# An antibody Fv against a Bacteroidales acyl carrier protein

The binder covers a surface of this Bacteroidales acyl carrier protein where an acidic loop runs into a helix bearing serines and exposed leucines, with arginines on either flank.

Target sequence: IFTMEINEFIEKFAEVVEVEDASALNADTKFRDLDEWSSLAGLSVITMFDEDFNVELTVAEFRQAVTVGDLYNMLEK

Starting heavy (HC) and light (LC) variable domains: VH: QVQLQQSRAELARPGASVKMSCKASGYTFTVLLLQWVKQRPGQALEWIGYIYSPKNIIKNNQKFKDKATLTADKSSSTAYMQLSSLTSDDSAVYYCAREKGQDEYWGQGTTLTVSS VL: DIVLTQSPAILSVTPGDSVSLSCRASQSGPSIYHWYQQRSHESPRLLITYADTLASGIPSRFSGNGSGTDFTLNINSVETEDFGMYFCQQVGFERFTFGGGTKLEIK

Structure prediction before any mutation:
Amino acid sequence: IFTMEINEFIEKFAEVVEVEDASALNADTKFRDLDEWSSLAGLSVITMFDEDFNVELTVAEFRQAVTVGDLYNMLEK
Amino acid sequence: QVQLQQSRAELARPGASVKMSCKASGYTFTVLLLQWVKQRPGQALEWIGYIYSPKNIIKNNQKFKDKATLTADKSSSTAYMQLSSLTSDDSAVYYCAREKGQDEYWGQGTTLTVSS
Amino acid sequence: DIVLTQSPAILSVTPGDSVSLSCRASQSGPSIYHWYQQRSHESPRLLITYADTLASGIPSRFSGNGSGTDFTLNINSVETEDFGMYFCQQVGFERFTFGGGTKLEIK
Repeated sequence: IFTMEINEFIEKFAEVVEVEDASALNADTKFRDLDEWSSLAGLSVITMFDEDFNVELTVAEFRQAVTVGDLYNMLEK
Repeated sequence: QVQLQQSRAELARPGASVKMSCKASGYTFTVLLLQWVKQRPGQALEWIGYIYSPKNIIKNNQKFKDKATLTADKSSSTAYMQLSSLTSDDSAVYYCAREKGQDEYWGQGTTLTVSS
Repeated sequence: DIVLTQSPAILSVTPGDSVSLSCRASQSGPSIYHWYQQRSHESPRLLITYADTLASGIPSRFSGNGSGTDFTLNINSVETEDFGMYFCQQVGFERFTFGGGTKLEIK
């Protein structure tokens, strides 16, 4: 399993949350402020960690993340 | 600032159907997570179902599977709930609620009275 | 199939008291928990999302904690506007579920 580059992570995140304009996203984006954000988007991101990256991210751990970059860094927990 | 406007109170006979609306305004309507909630007087909140527009998903509480039909019209930013085969047990206030970010906006409620 | 049991059903307190309201799920699973307040004759209002994160505009005297099947809403120094009903809600892909509620009333 190789470490993914942050831009690849951002693209995957945008796909999972179904962000309309992924080009506006970056590591500093506060993802809960996105218009597309919802509780189901949050569950989808947690599922993405498990299914696509084989990382079990608890809801408590997920809650600690503020930015997309925070989520990216959680790939190495 | 009111983001959800629900249709006005309904008075109906047993056996009839009613269709309620919940109109959203303000921000982007390409993403909609909206739930419908029933509350009889003095009772707990009861989840009816949700509409999740990014994935075109509608889920209903099994209790309401044959009672409530949920639809949405994205062009008018309006969600609808149709209640069929009305009985006195359907007399309640019905709320819609929409998530956005870490916030949730609730409509004012639509009161349905089913008179026997 | 999940059941959320809130306790106590009624909690009678004097303004200034600190209280805790319990919400217990019948089974665990990946899910998100919310807390709502409903004052008499009003629509519900979101207080807490993700079990412990305050919604916008909610006073800091409210807090939430918990994980797994046991969740708590705390109100530090109850104010007169805090009396009313409190509901927990579990959000999952297949369904949302409300608890039966706790009535917070003046002693």

Numbering is sequential along each chain, and residues without HC or LC belong to the target. All structures and binding effects here are model predictions, so experiments might show something different. Each mutant is compared with the template, the best design so far.

## The acidic loop and flanking arginines

HC V31 rests against E36, and HC G101 makes a backbone hydrogen bond with W37. How do HC V31E and HC G101I affect the favourability of binding?

Prediction: It goes down. HC E31 finds no steady partner, and HC I101 only grazes R32 and D33. Charge repulsion from the acidic loop or the lost backbone bond could be responsible.

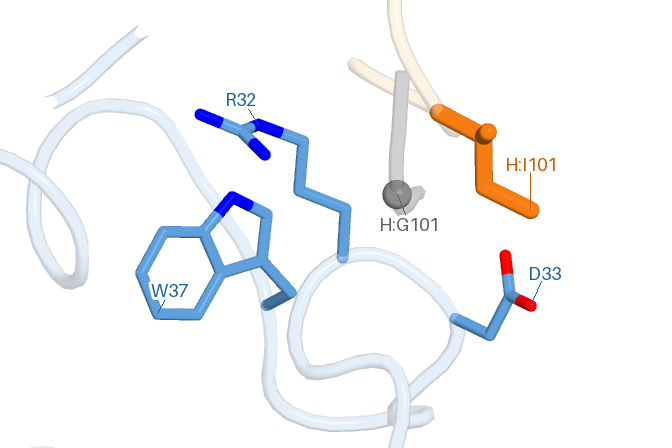
HC G101I near R32, D33 and W37, with the old side chain gray, the new one orange and target residues blue. These views use one predicted model apiece and draw its polar contacts as dashes; the discussion ignores those that don't recur across predictions.

LC D52 packs against R63 and forms a salt bridge with it. Will LC D52A let the binder engage more strongly?

Prediction: Yes, more strongly, and this becomes the template. Alanine keeps the packing without the bridge. An exposed ion pair may not repay the cost of stripping water from aspartate, especially against an acidic target.

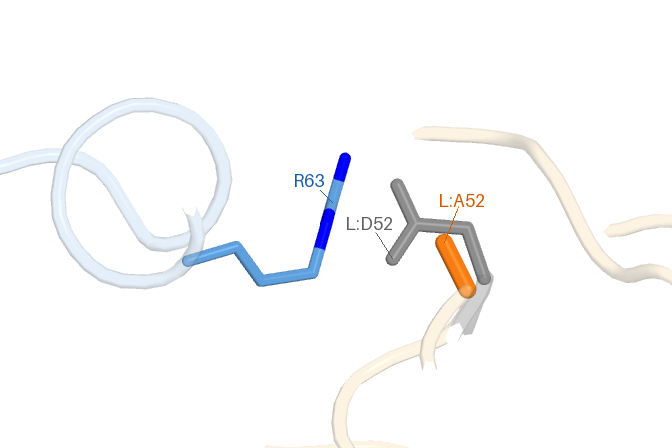
LC D52A beside R63.

Does HC G101Y, replacing the glycine bonded to W37, strengthen binding?

Prediction: No, it stays about the same, and the template stands. Tyrosine packs on R32 and W37 and hydrogen-bonds to R32. Losing the backbone bond and the HC Q102 contact with R32 may offset these gains.

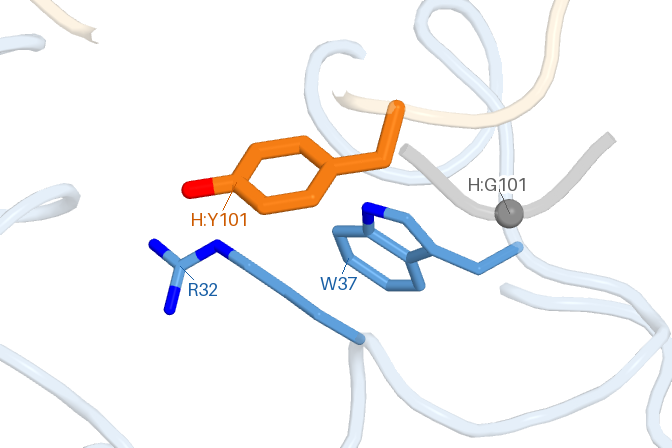
HC G101Y near R32 and W37, with the old binder overlaid on the new pose.

## The helical face and its edges

HC K55 lies against E18, while LC F93 covers L40, L43 and S44. How do HC K55N and LC F93N rate together?

Prediction: Harmful, most likely. HC N55 hydrogen-bonds to E18, but LC N93 only brushes L43. Uncovering the leucines is a plausible cost, though a positive charge near E18 also disappears.

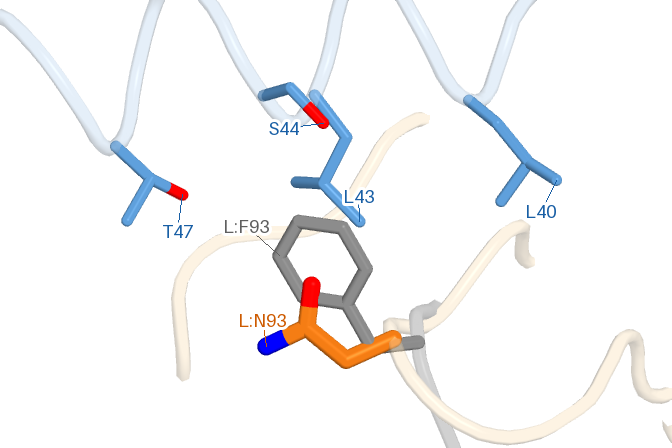
LC F93N near L40, L43, S44 and T47.

HC G101 bonds to W37, and LC I32 packs on L43. What is the effect of HC G101W with LC I32S?

Prediction: Unfavourable, as binding suffers. Tryptophan lies against R32 and W37, while serine hardly reaches S39 or L43. Since tyrosine at HC 101 is tolerated, suspicion falls on the lost isoleucine packing, without clearing tryptophan.

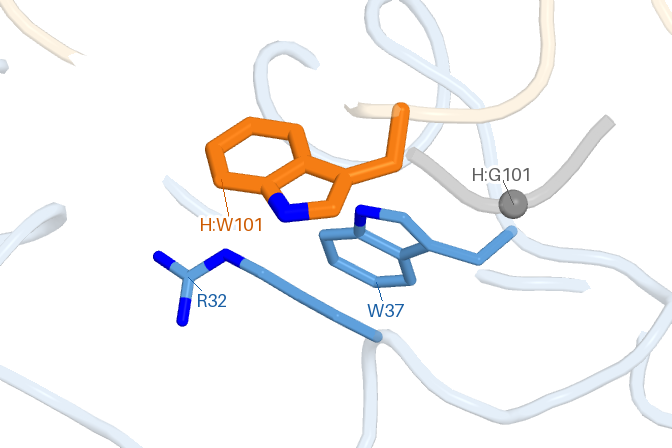
HC G101W near R32 and W37, with the old binder overlaid on the new pose.

LC Y50 contacts V59, F62 and R63, and LC G92 skims L40 and L43. With LC Y50L and LC G92P, is binding expected to drop?

Prediction: Yes, it drops. Both positions keep their partners, so their contacts explain little. Leucine may fill the space less well, or proline may strain its loop.

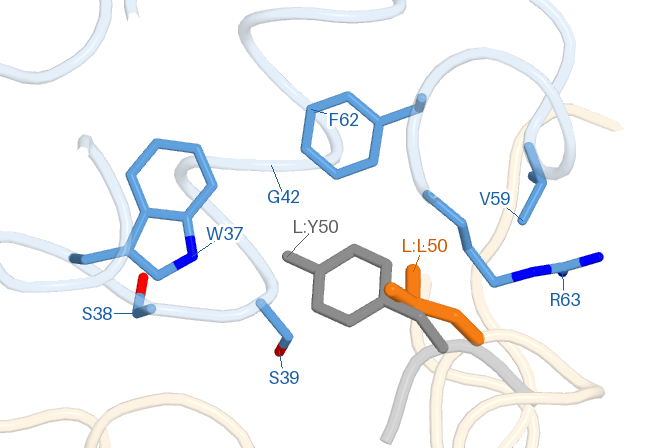
LC Y50L near S39, G42, V59, F62 and R63.

HC L33 sits against S38 and L40. How does HC L33P affect the favourability of binding?

Prediction: It is essentially unaffected, and the change is not kept. Proline retains both contacts. Elsewhere, HC K55 gains a salt bridge to E18 while the HC G101 backbone bond goes, perhaps an even trade.

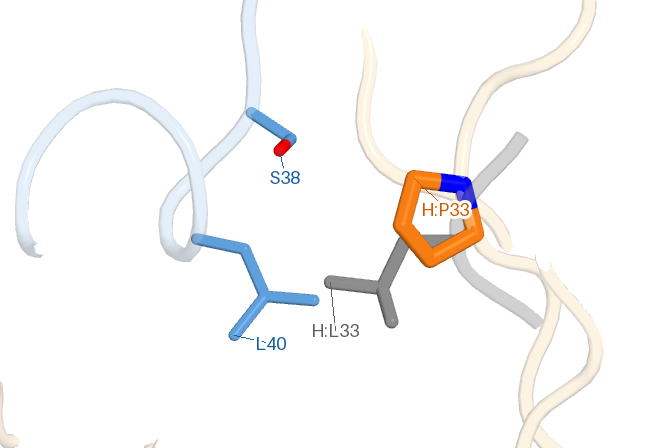
HC L33P beside S38 and L40.

HC Y50 packs on L40. HC E99 touches S38 and hydrogen-bonds to the side chain and backbone of S39. Will HC Y50L with HC E99D give stronger engagement?

Prediction: Yes, and both enter the template. HC L50 loses touch with L40, while HC D99 keeps both bonds. The shorter, less flexible acid may hold S39 at lower cost, but neither change is tested alone.

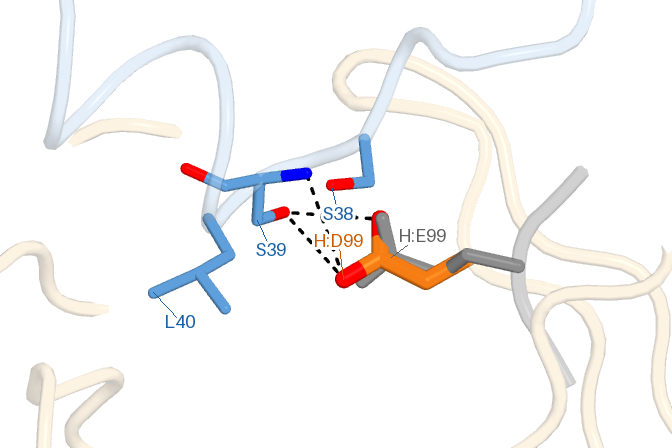
HC E99D near S38, S39 and L40.

HC R98 bonds to the D35 backbone, and LC F93 spans L40, L43, S44 and T47. Do HC R98D and LC F93Y strengthen binding?

Prediction: No, it weakens. HC D98 has no lasting contact, and LC Y93 keeps only L43. An acid near the acidic loop and a hydroxyl on the nonpolar patch could each hurt.

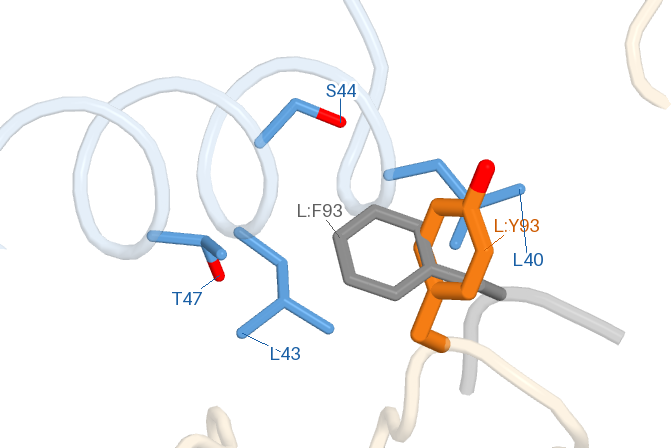
LC F93Y near L40, L43, S44 and T47.

## The stretch from R32 to L43

HC Y52 now touches E36, while HC Q102 packs on R32 and hydrogen-bonds to it. How do HC Y52N and HC Q102Y rate?

Prediction: Neutral, most likely, so the template stays. HC N52 only grazes E18, and HC Y102 lies on R32 without the bond. These edge contacts may matter little, or the effects may cancel.

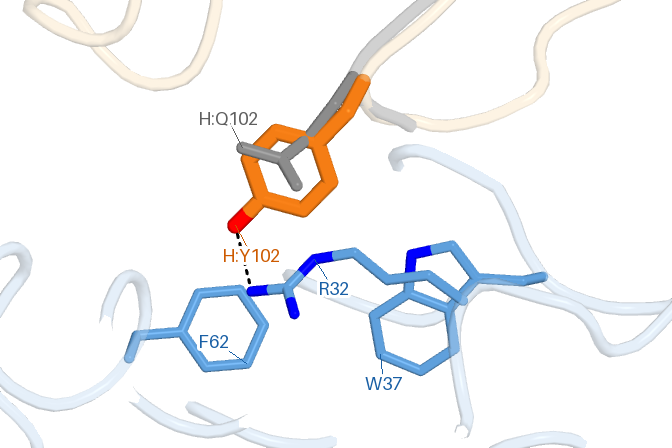
HC Q102Y near R32, W37 and F62.

HC Y52 contacts E36, and HC G101 now just skims W37, S38 and S39. What effect do HC Y52F and HC G101R have?

Prediction: Unfavourable. Phenylalanine keeps the E36 contact, while arginine settles against R32. Pairing positive charges may be costly, though the missing hydroxyl could contribute.

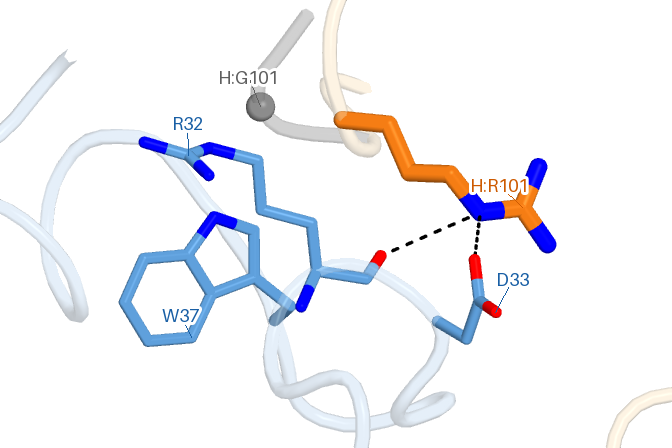
HC G101R near R32, D33 and W37, with the old binder overlaid on the new pose.

LC S31 brushes L43, and LC H34 hydrogen-bonds to S39. With LC S31I and LC H34N, is binding expected to drop?

Prediction: Yes. Isoleucine makes only glancing contact with L43 and V59, and asparagine has no steady partner. Losing a bond to S39 seems the likelier cause.

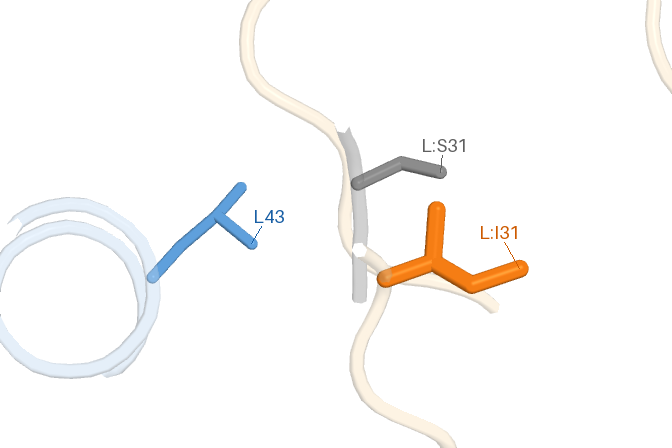
LC S31I beside L43.

HC V31 now packs on D35. How does HC V31L affect the favourability of binding?

Prediction: It barely moves, and valine stays. Leucine makes no consistent contact, suggesting that this packing contributes little in this template.

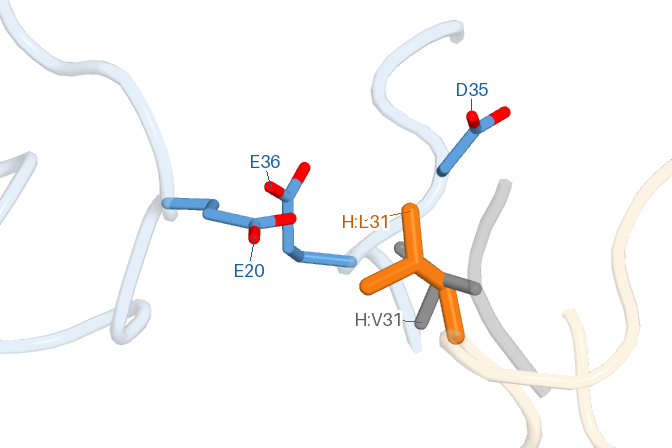
HC V31L near E20, D35 and E36.

## Around S39 and L40

Neither HC L32 nor HC L50 steadily touches the target. Will HC L32N with HC L50Y let the binder engage more strongly?

Prediction: Yes, and this becomes the template. The restored tyrosine packs on L40, LC Y50 gains contacts with G42 and R63, and HC N32 has no steady partner. Covering L40 probably helps, although asparagine could act indirectly.

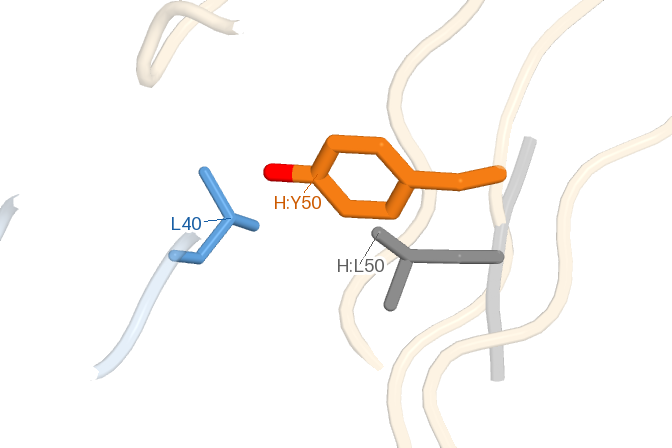
HC L50Y beside L40.

HC P54 has no stable contact, while LC F93 packs on L43, S44 and T47. Do HC P54R and LC F93N strengthen binding?

Prediction: No, it weakens. Arginine gains a salt bridge and a backbone hydrogen bond with E18, but asparagine only skims the helix. Those polar gains apparently cannot make up for the missing ring.

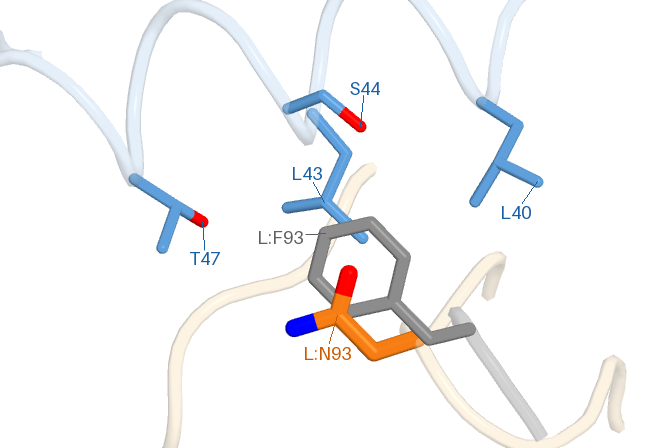
LC F93N near L40, L43, S44 and T47.

HC L33 still contacts S38 and L40. How does HC L33P rate in this template?

Prediction: Harmful, most likely. Proline keeps both contacts and HC N32 gains bonds to the target backbone, while LC Y50 leaves G42. The contacts offer no clear explanation. Proline's earlier neutrality may have depended on its neighbours, which have since changed.

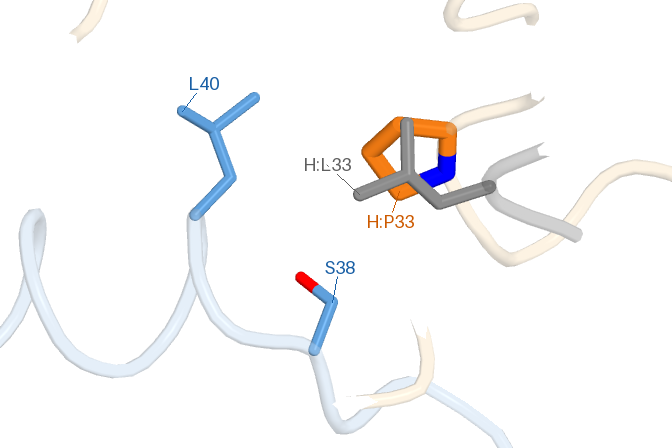
HC L33P beside S38 and L40.

HC V31 touches D35 and E36, and LC V91 packs on S39. What is the effect of HC V31L with LC V91F?

Prediction: Unfavourable. Leucine loses the loop contacts, while phenylalanine stays on S39. HC V31L alone is neutral in the previous template, so crowding by the ring is the stronger suspect.

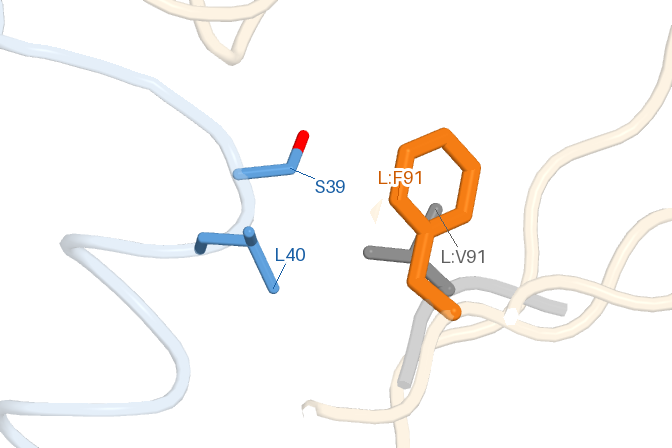
LC V91F near S39 and L40.

LC S31 grazes L43, and LC V91 rests on S39. With LC S31A and LC V91F, is binding expected to drop?

Prediction: Yes, sharply. Alanine only brushes L43 and V59. LC F91 reaches S39, L40 and L43, but LC F93 loses L43 and S44. The new ring may displace its neighbour, though alanine's share is unknown.

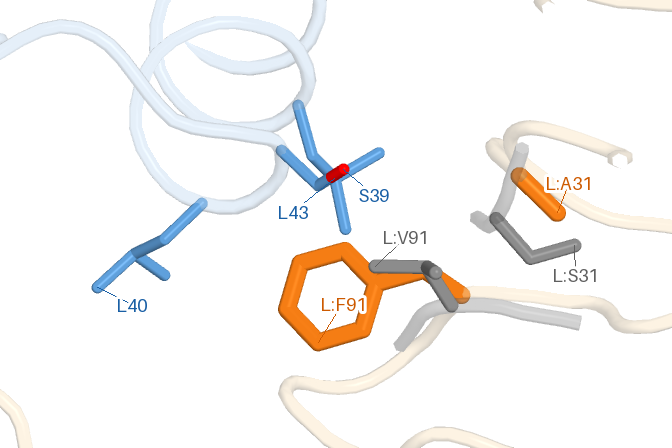
LC V91F and LC S31A near S39, L40 and L43.

## What the target wants from a binder

The best design carries LC D52A, HC E99D and HC L32N, with HC Y50 restored. It is predicted to bind far better than the start, with a confidently modelled interface.

Final sequences: VH: QVQLQQSRAELARPGASVKMSCKASGYTFTVNLLQWVKQRPGQALEWIGYIYSPKNIIKNNQKFKDKATLTADKSSSTAYMQLSSLTSDDSAVYYCARDKGQDEYWGQGTTLTVSS VL: DIVLTQSPAILSVTPGDSVSLSCRASQSGPSIYHWYQQRSHESPRLLITYAATLASGIPSRFSGNGSGTDFTLNINSVETEDFGMYFCQQVGFERFTFGGGTKLEIK

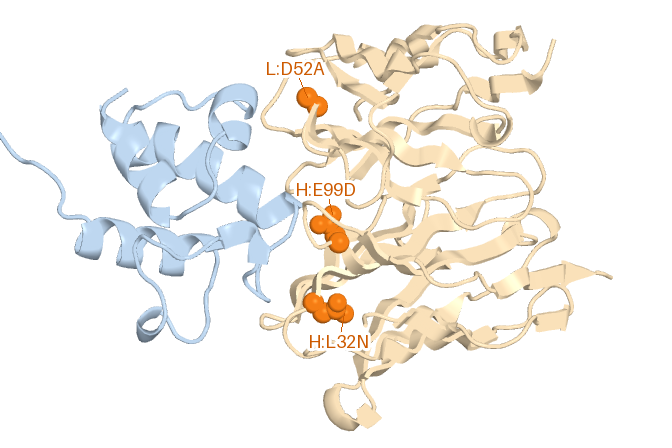
The final complex, with the target pale blue, the binder pale orange and side chains that differ from the start as orange spheres.

The predictions favor hydrogen-bonding partners for S39, supplied by HC D99 and LC H34, with compact LC V91 alongside. Around them, L40 and L43 suit nonpolar and aromatic cover from HC L33, HC Y50, LC I32, LC F93 and LC F96. LC Y50 spans G42, V59, F62 and R63, and neighbouring LC 52 does better with alanine than aspartate. At the edges, HC R98 and HC K100 bond to the acidic loop's backbone, and HC K55 pairs with E18.

The predictions discourage acids facing that loop, polar replacements for LC F93, a ring at LC 91, arginine at HC 101 and, in the final setting, proline at HC 33. Most of these warnings come from paired changes, so individual blame remains an inference. Extra salt bridges do not reliably improve predicted binding, and preserving the fit around S39, L40 and L43 appears to matter more.